Substitutions in a minibinder against a carboxymuconolactone decarboxylase-like protein

The target was a carboxymuconolactone decarboxylase-like domain-containing protein from Pseudomonadota.

Target sequence: MSSPSSRISYEAFRRDAAQVASALSAMSKAVDDSGLEKPLTELLKIRASQINGCAFCIQFHLNIAREKNIPRAKLDLVAAWHEAPALYSEREQAALAYTEALRSKLHEGVSDALYRKVAEQFPGEQMAFLTAAIANINAWNRIAVALQFAPPVKDEA

Starting binder sequence: DIDEENARLVRELKRLLDRLFALVASGNGSAEEFRDLVDQIFAVARRLLANGNDKAYYEPMKYI

This is the structural model for those sequences.
Amino acid sequence: MSSPSSRISYEAFRRDAAQVASALSAMSKAVDDSGLEKPLTELLKIRASQINGCAFCIQFHLNIAREKNIPRAKLDLVAAWHEAPALYSEREQAALAYTEALRSKLHEGVSDALYRKVAEQFPGEQMAFLTAAIANINAWNRIAVALQFAPPVKDEA
Amino acid sequence: DIDEENARLVRELKRLLDRLFALVASGNGSAEEFRDLVDQIFAVARRLLANGNDKAYYEPMKYI
Repeated sequence: MSSPSSRISYEAFRRDAAQVASALSAMSKAVDDSGLEKPLTELLKIRASQINGCAFCIQFHLNIAREKNIPRAKLDLVAAWHEAPALYSEREQAALAYTEALRSKLHEGVSDALYRKVAEQFPGEQMAFLTAAIANINAWNRIAVALQFAPPVKDEA
Repeated sequence: DIDEENARLVRELKRLLDRLFALVASGNGSAEEFRDLVDQIFAVARRLLANGNDKAYYEPMKYI
């Protein structure tokens, strides 16, 4: 009947390229252990996944965010966070702006002004972990899109 | 019973994930060692799914 198959499923990727997939997961664990707040990192992962059009990662991180009781309005409006700034802390706004800038559309990189603003909110080693978190989700986005991982949609209650 | 089995499976899943991340940190893991661990993790996760514990099935995925 329905047999929507990815090119390589998520489970097959984790098994067939276990060393690579485990390294990517270890990066995520290191970010989670860094002291960066989990609600903030889930927001940027959702935003990056929207920018890259990754349905697997959007659904995956929405499931986590709902489990963590991140307010629905923050999740619903994150793609338009510029228009709803009262919903997001200064750290969250900086992280979201940085996430959007690290989308290399025109090879413009990250301006010095933006970098200084983000680094003010993420001092010391936090900046390195934030940058790595954004790079990490972008890598997963590309893998999931290229291999057509099935989004983990849950049944509606 | 199934609640006790699921509790045991969740503990086993956590132990296997800890071993996986320790293997990454060691820098000495082989492709076969990683594959064997991932196979064990997904075997436990599939049993949890079959028992109706979908949340624990997705636990290894949280590191994306």

All structures and changes in binding were computational predictions, and none was checked by experiment.

1. A31N+I64V gave a predicted gain over the starting design. In binder helix 2, A31 had only grazed target Q19, whereas N31 hydrogen-bonded to the backbone of target D16, A18 and Q19, plausibly anchoring the helix. At the binder's C terminus, the smaller V64 lost target F56 but stayed against Y10, F60 and W140. Binder P60 and M61 also gained backbone hydrogen bonds. The variant became the parent, the design on which further substitutions were made.

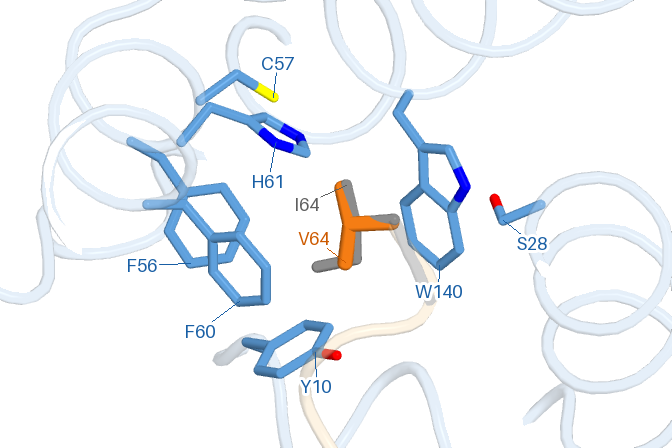
I64V beside target Y10, F56, F60 and W140, with the old side chain gray, the new one orange and target residues blue. Throughout, dashed lines are the polar contacts of just the one model drawn; the description keeps to bonds found in a majority of the models.

2. F34Y+F42W+Y63F+V64R produced a large predicted loss and was discarded. The variant could not be placed reliably, so its contacts were unknown. Binder V64 had sat among target Y10, F60 and W140, where a long, charged arginine may have fitted poorly, although the three aromatic replacements could also have contributed.

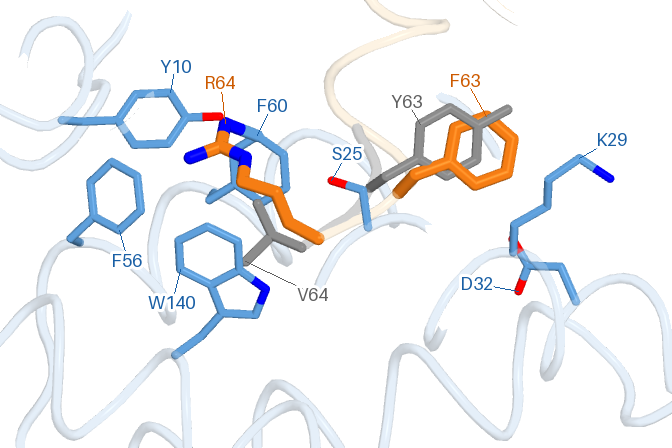
V64R and Y63F with target Y10, S25, K29, F60 and W140.

3. A predicted loss followed N31A+F34L, and the parent was retained. Binder A31 still touched target Q19 but lacked the amide that had bonded to the target backbone, a likely cost. Binder L34 kept target A18 and Q19 while losing S22, so the two effects could not be separated.

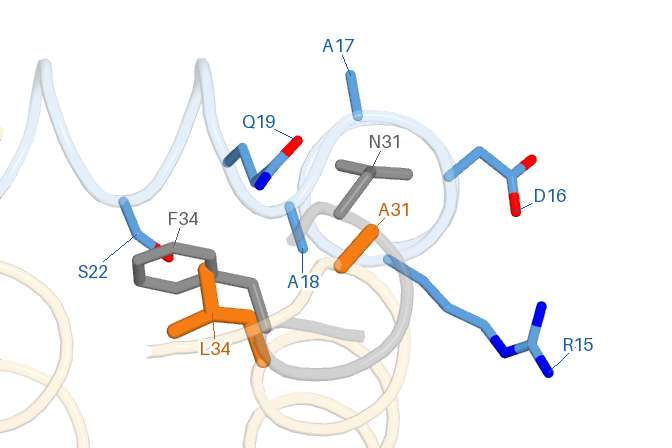
N31A and F34L with target D16, A18, Q19 and S22.

4. L20E+S30T+F34L+D39V yielded a predicted gain and became the parent. In binder helix 1, L20 had simply rested against target S22; E20 added a hydrogen bond to it and a salt bridge to target R14, suggesting that a carboxylate suited this polar site. Binder L34 this time kept all of the phenylalanine's partners, V39 lay against target R15 as the aspartate had, and T30 remained marginal to the interface.

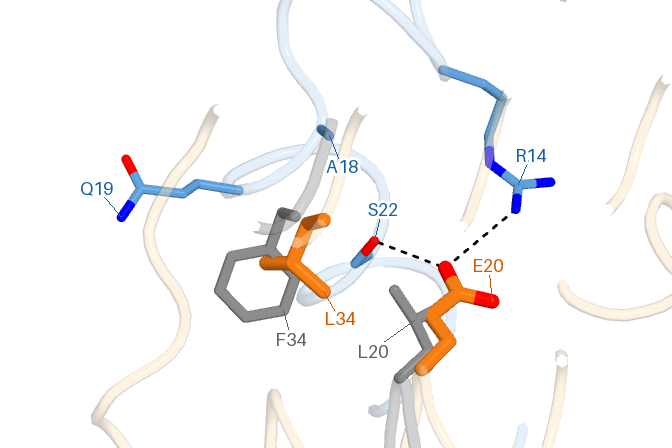
F34L and L20E with target R14, A18, Q19 and S22.

5. R46N+K62Q brought a predicted gain, and both substitutions were carried forward. In helix 2, binder position 46 exchanged a salt bridge with target E11 for a hydrogen bond. In the binder's tail, Q62 kept contact with target I64 and added a hydrogen bond to target K38, beside which a neutral amide was plausibly more welcome than another lysine. Binder Y58 also reached target I64.

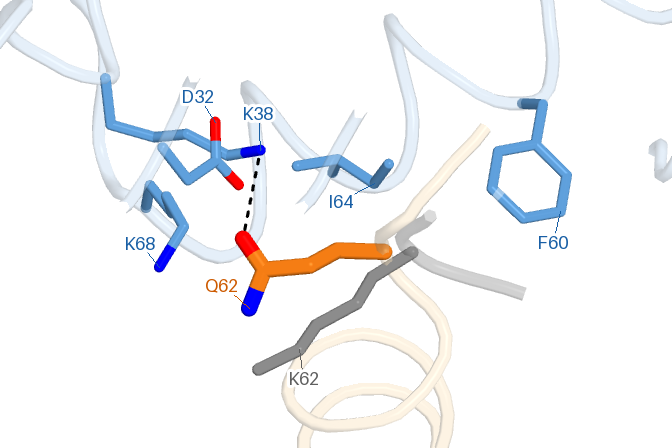
K62Q with target D32, K38, F60, I64 and K68.

6. E32A+A43D left predicted binding essentially unchanged and was not adopted. Neither helix 2 position had a persistent target contact before or after, consistent with the indifference to moving a negative charge between them.

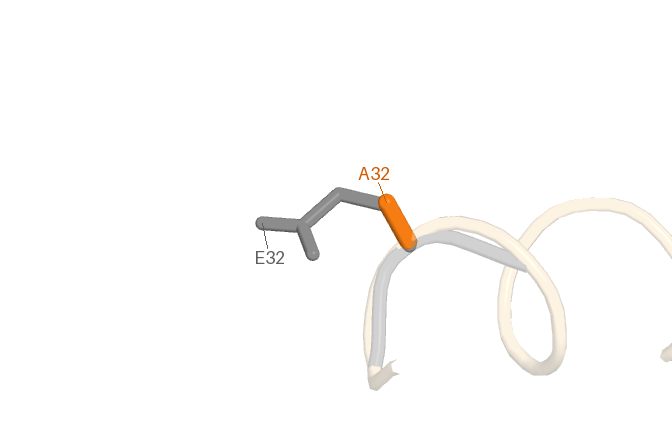
E32A, with no target residue near enough to draw.

7. With V38I+N46I came a large predicted loss, and the parent stood. Binder V38 had lain against target R14 and R15, and binder N46 had hydrogen-bonded to target E11. No dependable binding geometry emerged for the variant. Isoleucine may have crowded the first site, and its side chain could not supply the hydrogen bond at the second.

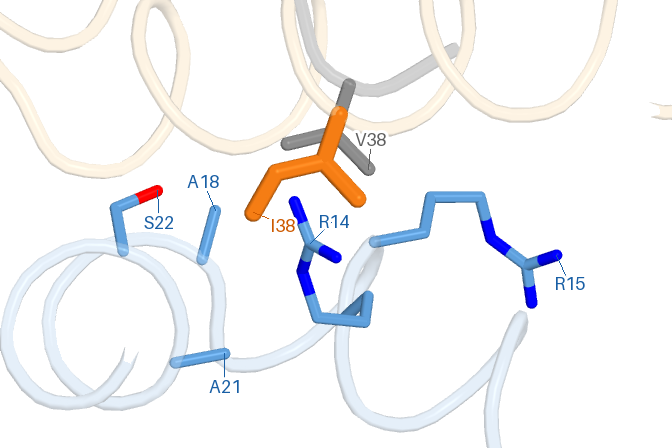
V38I, overlaid on the parent's pose, with target R14, R15 and A18.

8. N28T+G29A made no appreciable difference to predicted binding and was set aside. In the loop between binder helices 1 and 2, position 28 stayed out of steady contact. Position 29 bonded to target Q19 through its backbone, which alanine did as glycine had.

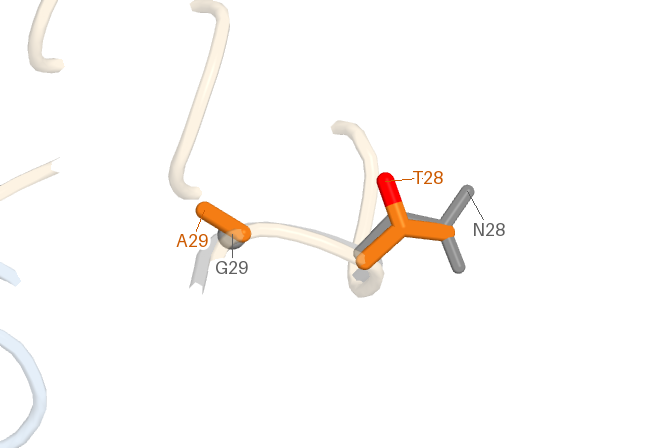
G29A and N28T, with no target residue in drawing range.

9. G29A+V44R resulted in a predicted gain and became the parent. Binder A29 preserved the backbone hydrogen bond to target Q19, and position 44 in helix 2 had no lasting target contact as either residue. The neutral result of step 8 pointed tentatively to R44, but the contacts did not explain the gain.

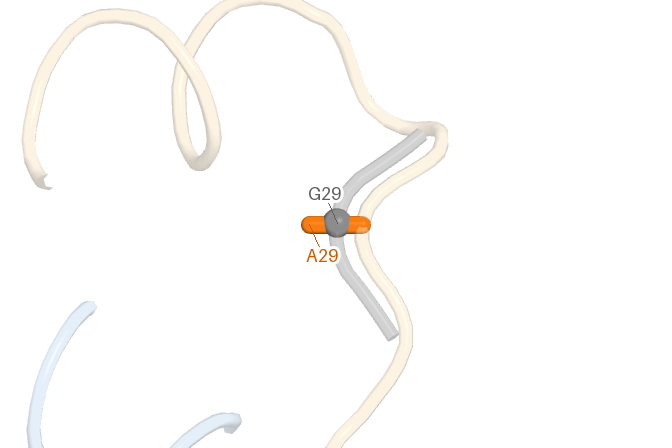
G29A, with no target residue close enough to show.

10. After D1S+L17Q, predicted binding was about the same, and the parent was kept. Neither the binder's N terminus nor position 17 in helix 1 engaged the target steadily in either design.

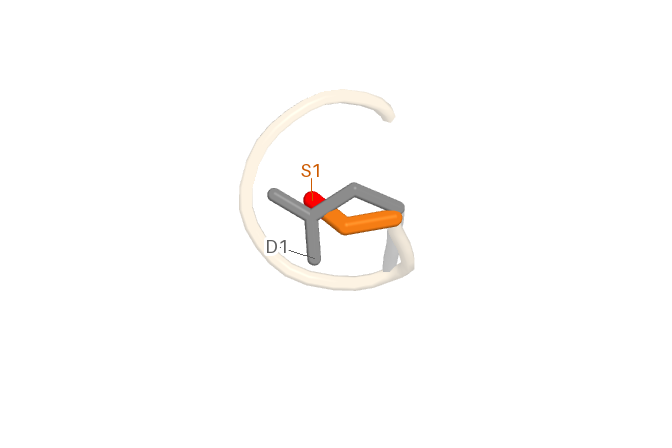
D1S, with no target residue near enough to draw.

11. N31D+F42L+Y57F+Y63L caused a large predicted loss and was rejected. Binder D31 kept the bond to the target backbone at Q19 but not at D16 or A18, perhaps because aspartate lacks asparagine's hydrogen-bond donor. In helix 2, L42 retained target E11 but lost Y10 and R14, which the broader ring had covered. Binder L63 preserved the tyrosine's contacts, and F57 gave up only glancing ones. The links from binder R35 to target D16 and from binder Q62 to target K38 also disappeared.

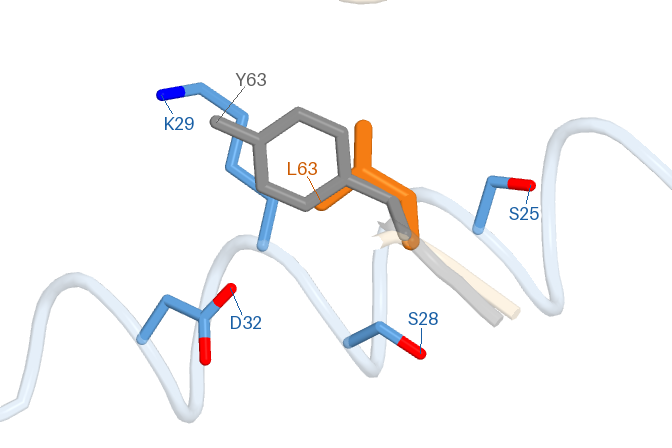
Y63L with target S25, S28, K29 and D32.

12. A29H+F42M+N46K+V64L led to a predicted loss and was dropped. Binder H29 added contacts with target Q19, K46 formed a salt bridge in place of the hydrogen bond to target E11, and L64 extended to target Y10 and F56. Binder M42, however, lost target Y10 and R14, as leucine had. Removing the aromatic ring may have outweighed the additions, though these were not necessarily favorable themselves.

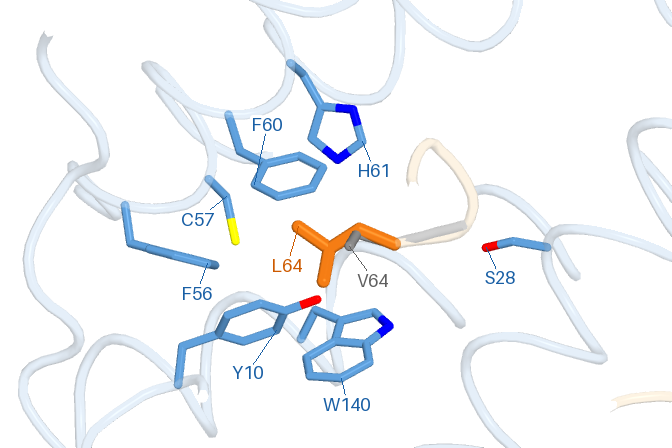
V64L with target Y10, F56, F60, H61 and W140.

13. For V24M+A29L the outcome was a large predicted loss, leaving the parent in place. In binder helix 1, the longer M24 kept target S22 but traded A26 for A23. Binder L29 leaned on target Q19 without the former backbone hydrogen bond. Histidine had preserved that bond in step 12, so size at position 29 alone seemed an insufficient explanation; leucine's shape or the nearby methionine may have displaced the loop.

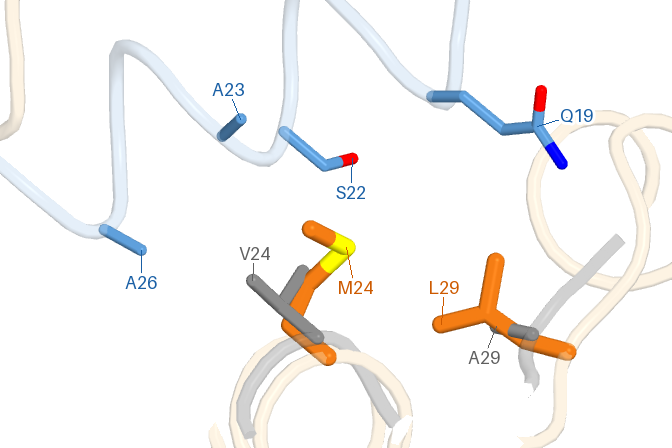
V24M and A29L with target Q19, S22, A23 and A26.

14. D1S+E32A was predicted to be roughly neutral and was not carried forward. Both substitutions removed negative charges from binder positions that made no sustained target contact, in agreement with steps 6 and 10.

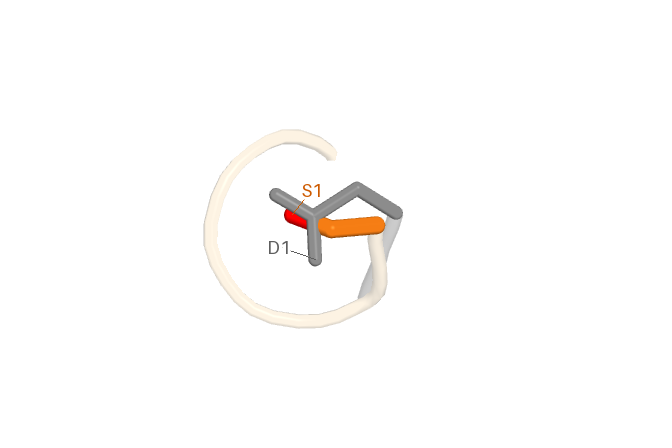
D1S, with no target residue in drawing range.

15. N31D+L34I+K55R+Y57L registered a predicted loss and was discarded. Binder D31 lost the asparagine's hydrogen bonds to the target backbone, again a probable cost, and I34 no longer reached target S22. In helix 3, R55 turned a simple contact with target E67 into a salt bridge, while L57 lost the tyrosine's faint contacts. Elsewhere, binder V64 gained contacts, but R35 lost its salt bridge to target D16 and Y58 parted from target F60.

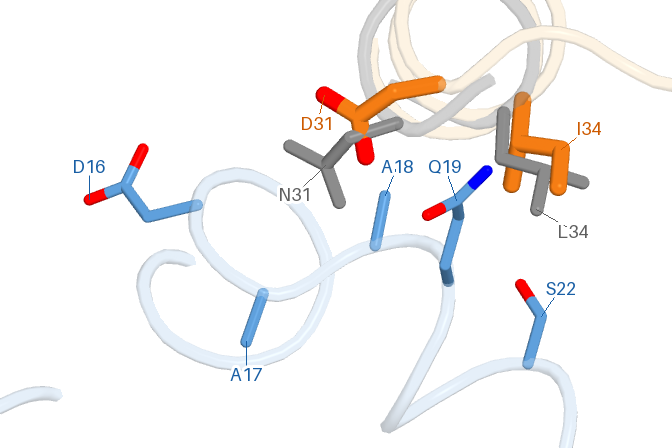
N31D and L34I with target D16, A18, Q19 and S22.

16. A large predicted loss accompanied R35K+F42R, so the parent was retained. Binder K35 kept the salt bridge to target D16 and avoided the arginine's close charge opposition with target R15. Binder R42 formed a salt bridge to target E11 but surrendered the ring's packing against Y10, E11 and R14. Together with steps 11 and 12, this suggested that the site favored phenylalanine, although position 42 was never changed alone.

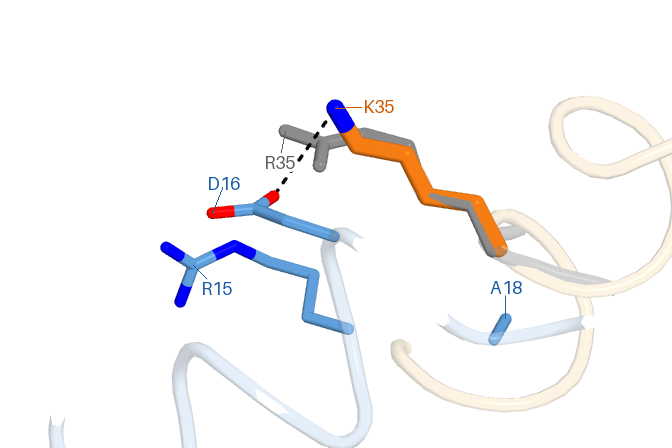
R35K with target R15, D16 and A18.

17. K55R+Y63A gave a large predicted loss and was rejected. Binder K55 had touched target E67, and Y63 had lain along target S25, S28 and K29; the variant's placement was too uncertain to assign contacts. Since K55R had been compatible with a defined complex in step 15, truncating Y63 was the likelier cause.

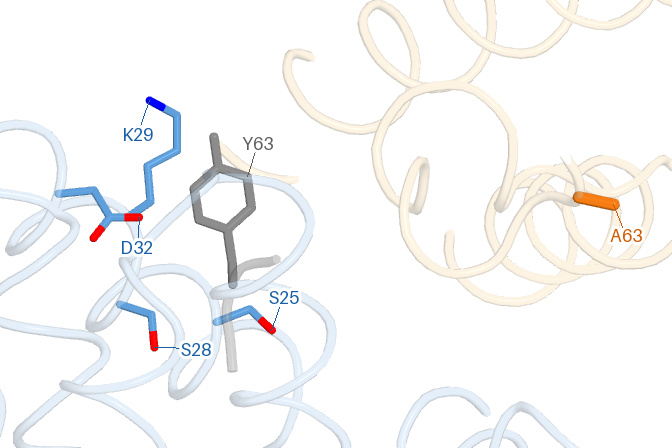
Y63A, overlaid on the parent's pose, with target S25, S28, K29 and D32.

The best design was the parent established at step 9. It carried L20E+G29A+S30T+A31N+F34L+D39V+V44R+R46N+K62Q+I64V and showed a large predicted gain over the start, with a confidently modelled interface.

Final binder sequence: DIDEENARLVRELKRLLDREFALVASGNATNEELRDLVVQIFARANRLLANGNDKAYYEPMQYV

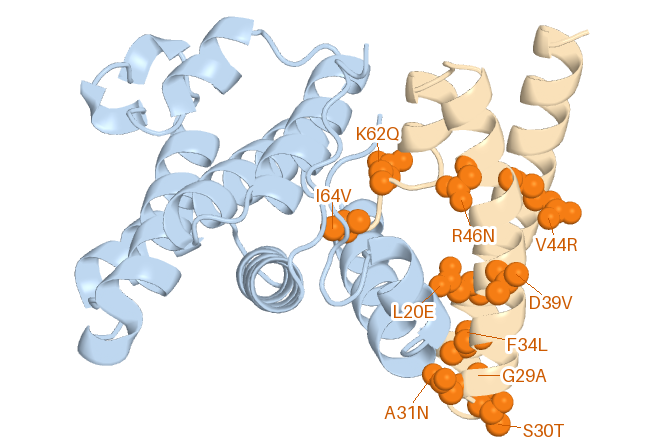
The whole final complex, with the target pale blue, the binder pale orange and side chains differing from the start as orange spheres.

Because substitutions were made in groups, preferences at single positions remained inferences. Along target residues 10 to 29, the predictions favored a binder with asparagine at 31 to bond the backbone around Q19, glutamate at 20 to engage R14 and S22, and phenylalanine at 42 to cover Y10, E11 and R14. Binder F21, V24, L34 and V38 supplied the surrounding packing, and A29 a backbone hydrogen bond. Neutral amides at binder 46 and 62 suited target E11 and K38. In the tail, the predictions favored a substantial side chain at 63 and a compact hydrophobic one at 64, against target F60 and W140. They disfavored designs with alanine or aspartate at 31, nonaromatic residues at 42, added bulk at 24 or 38, alanine at 63 or arginine at 64, and new salt bridges did not rescue variants that had lost packing or backbone hydrogen bonds.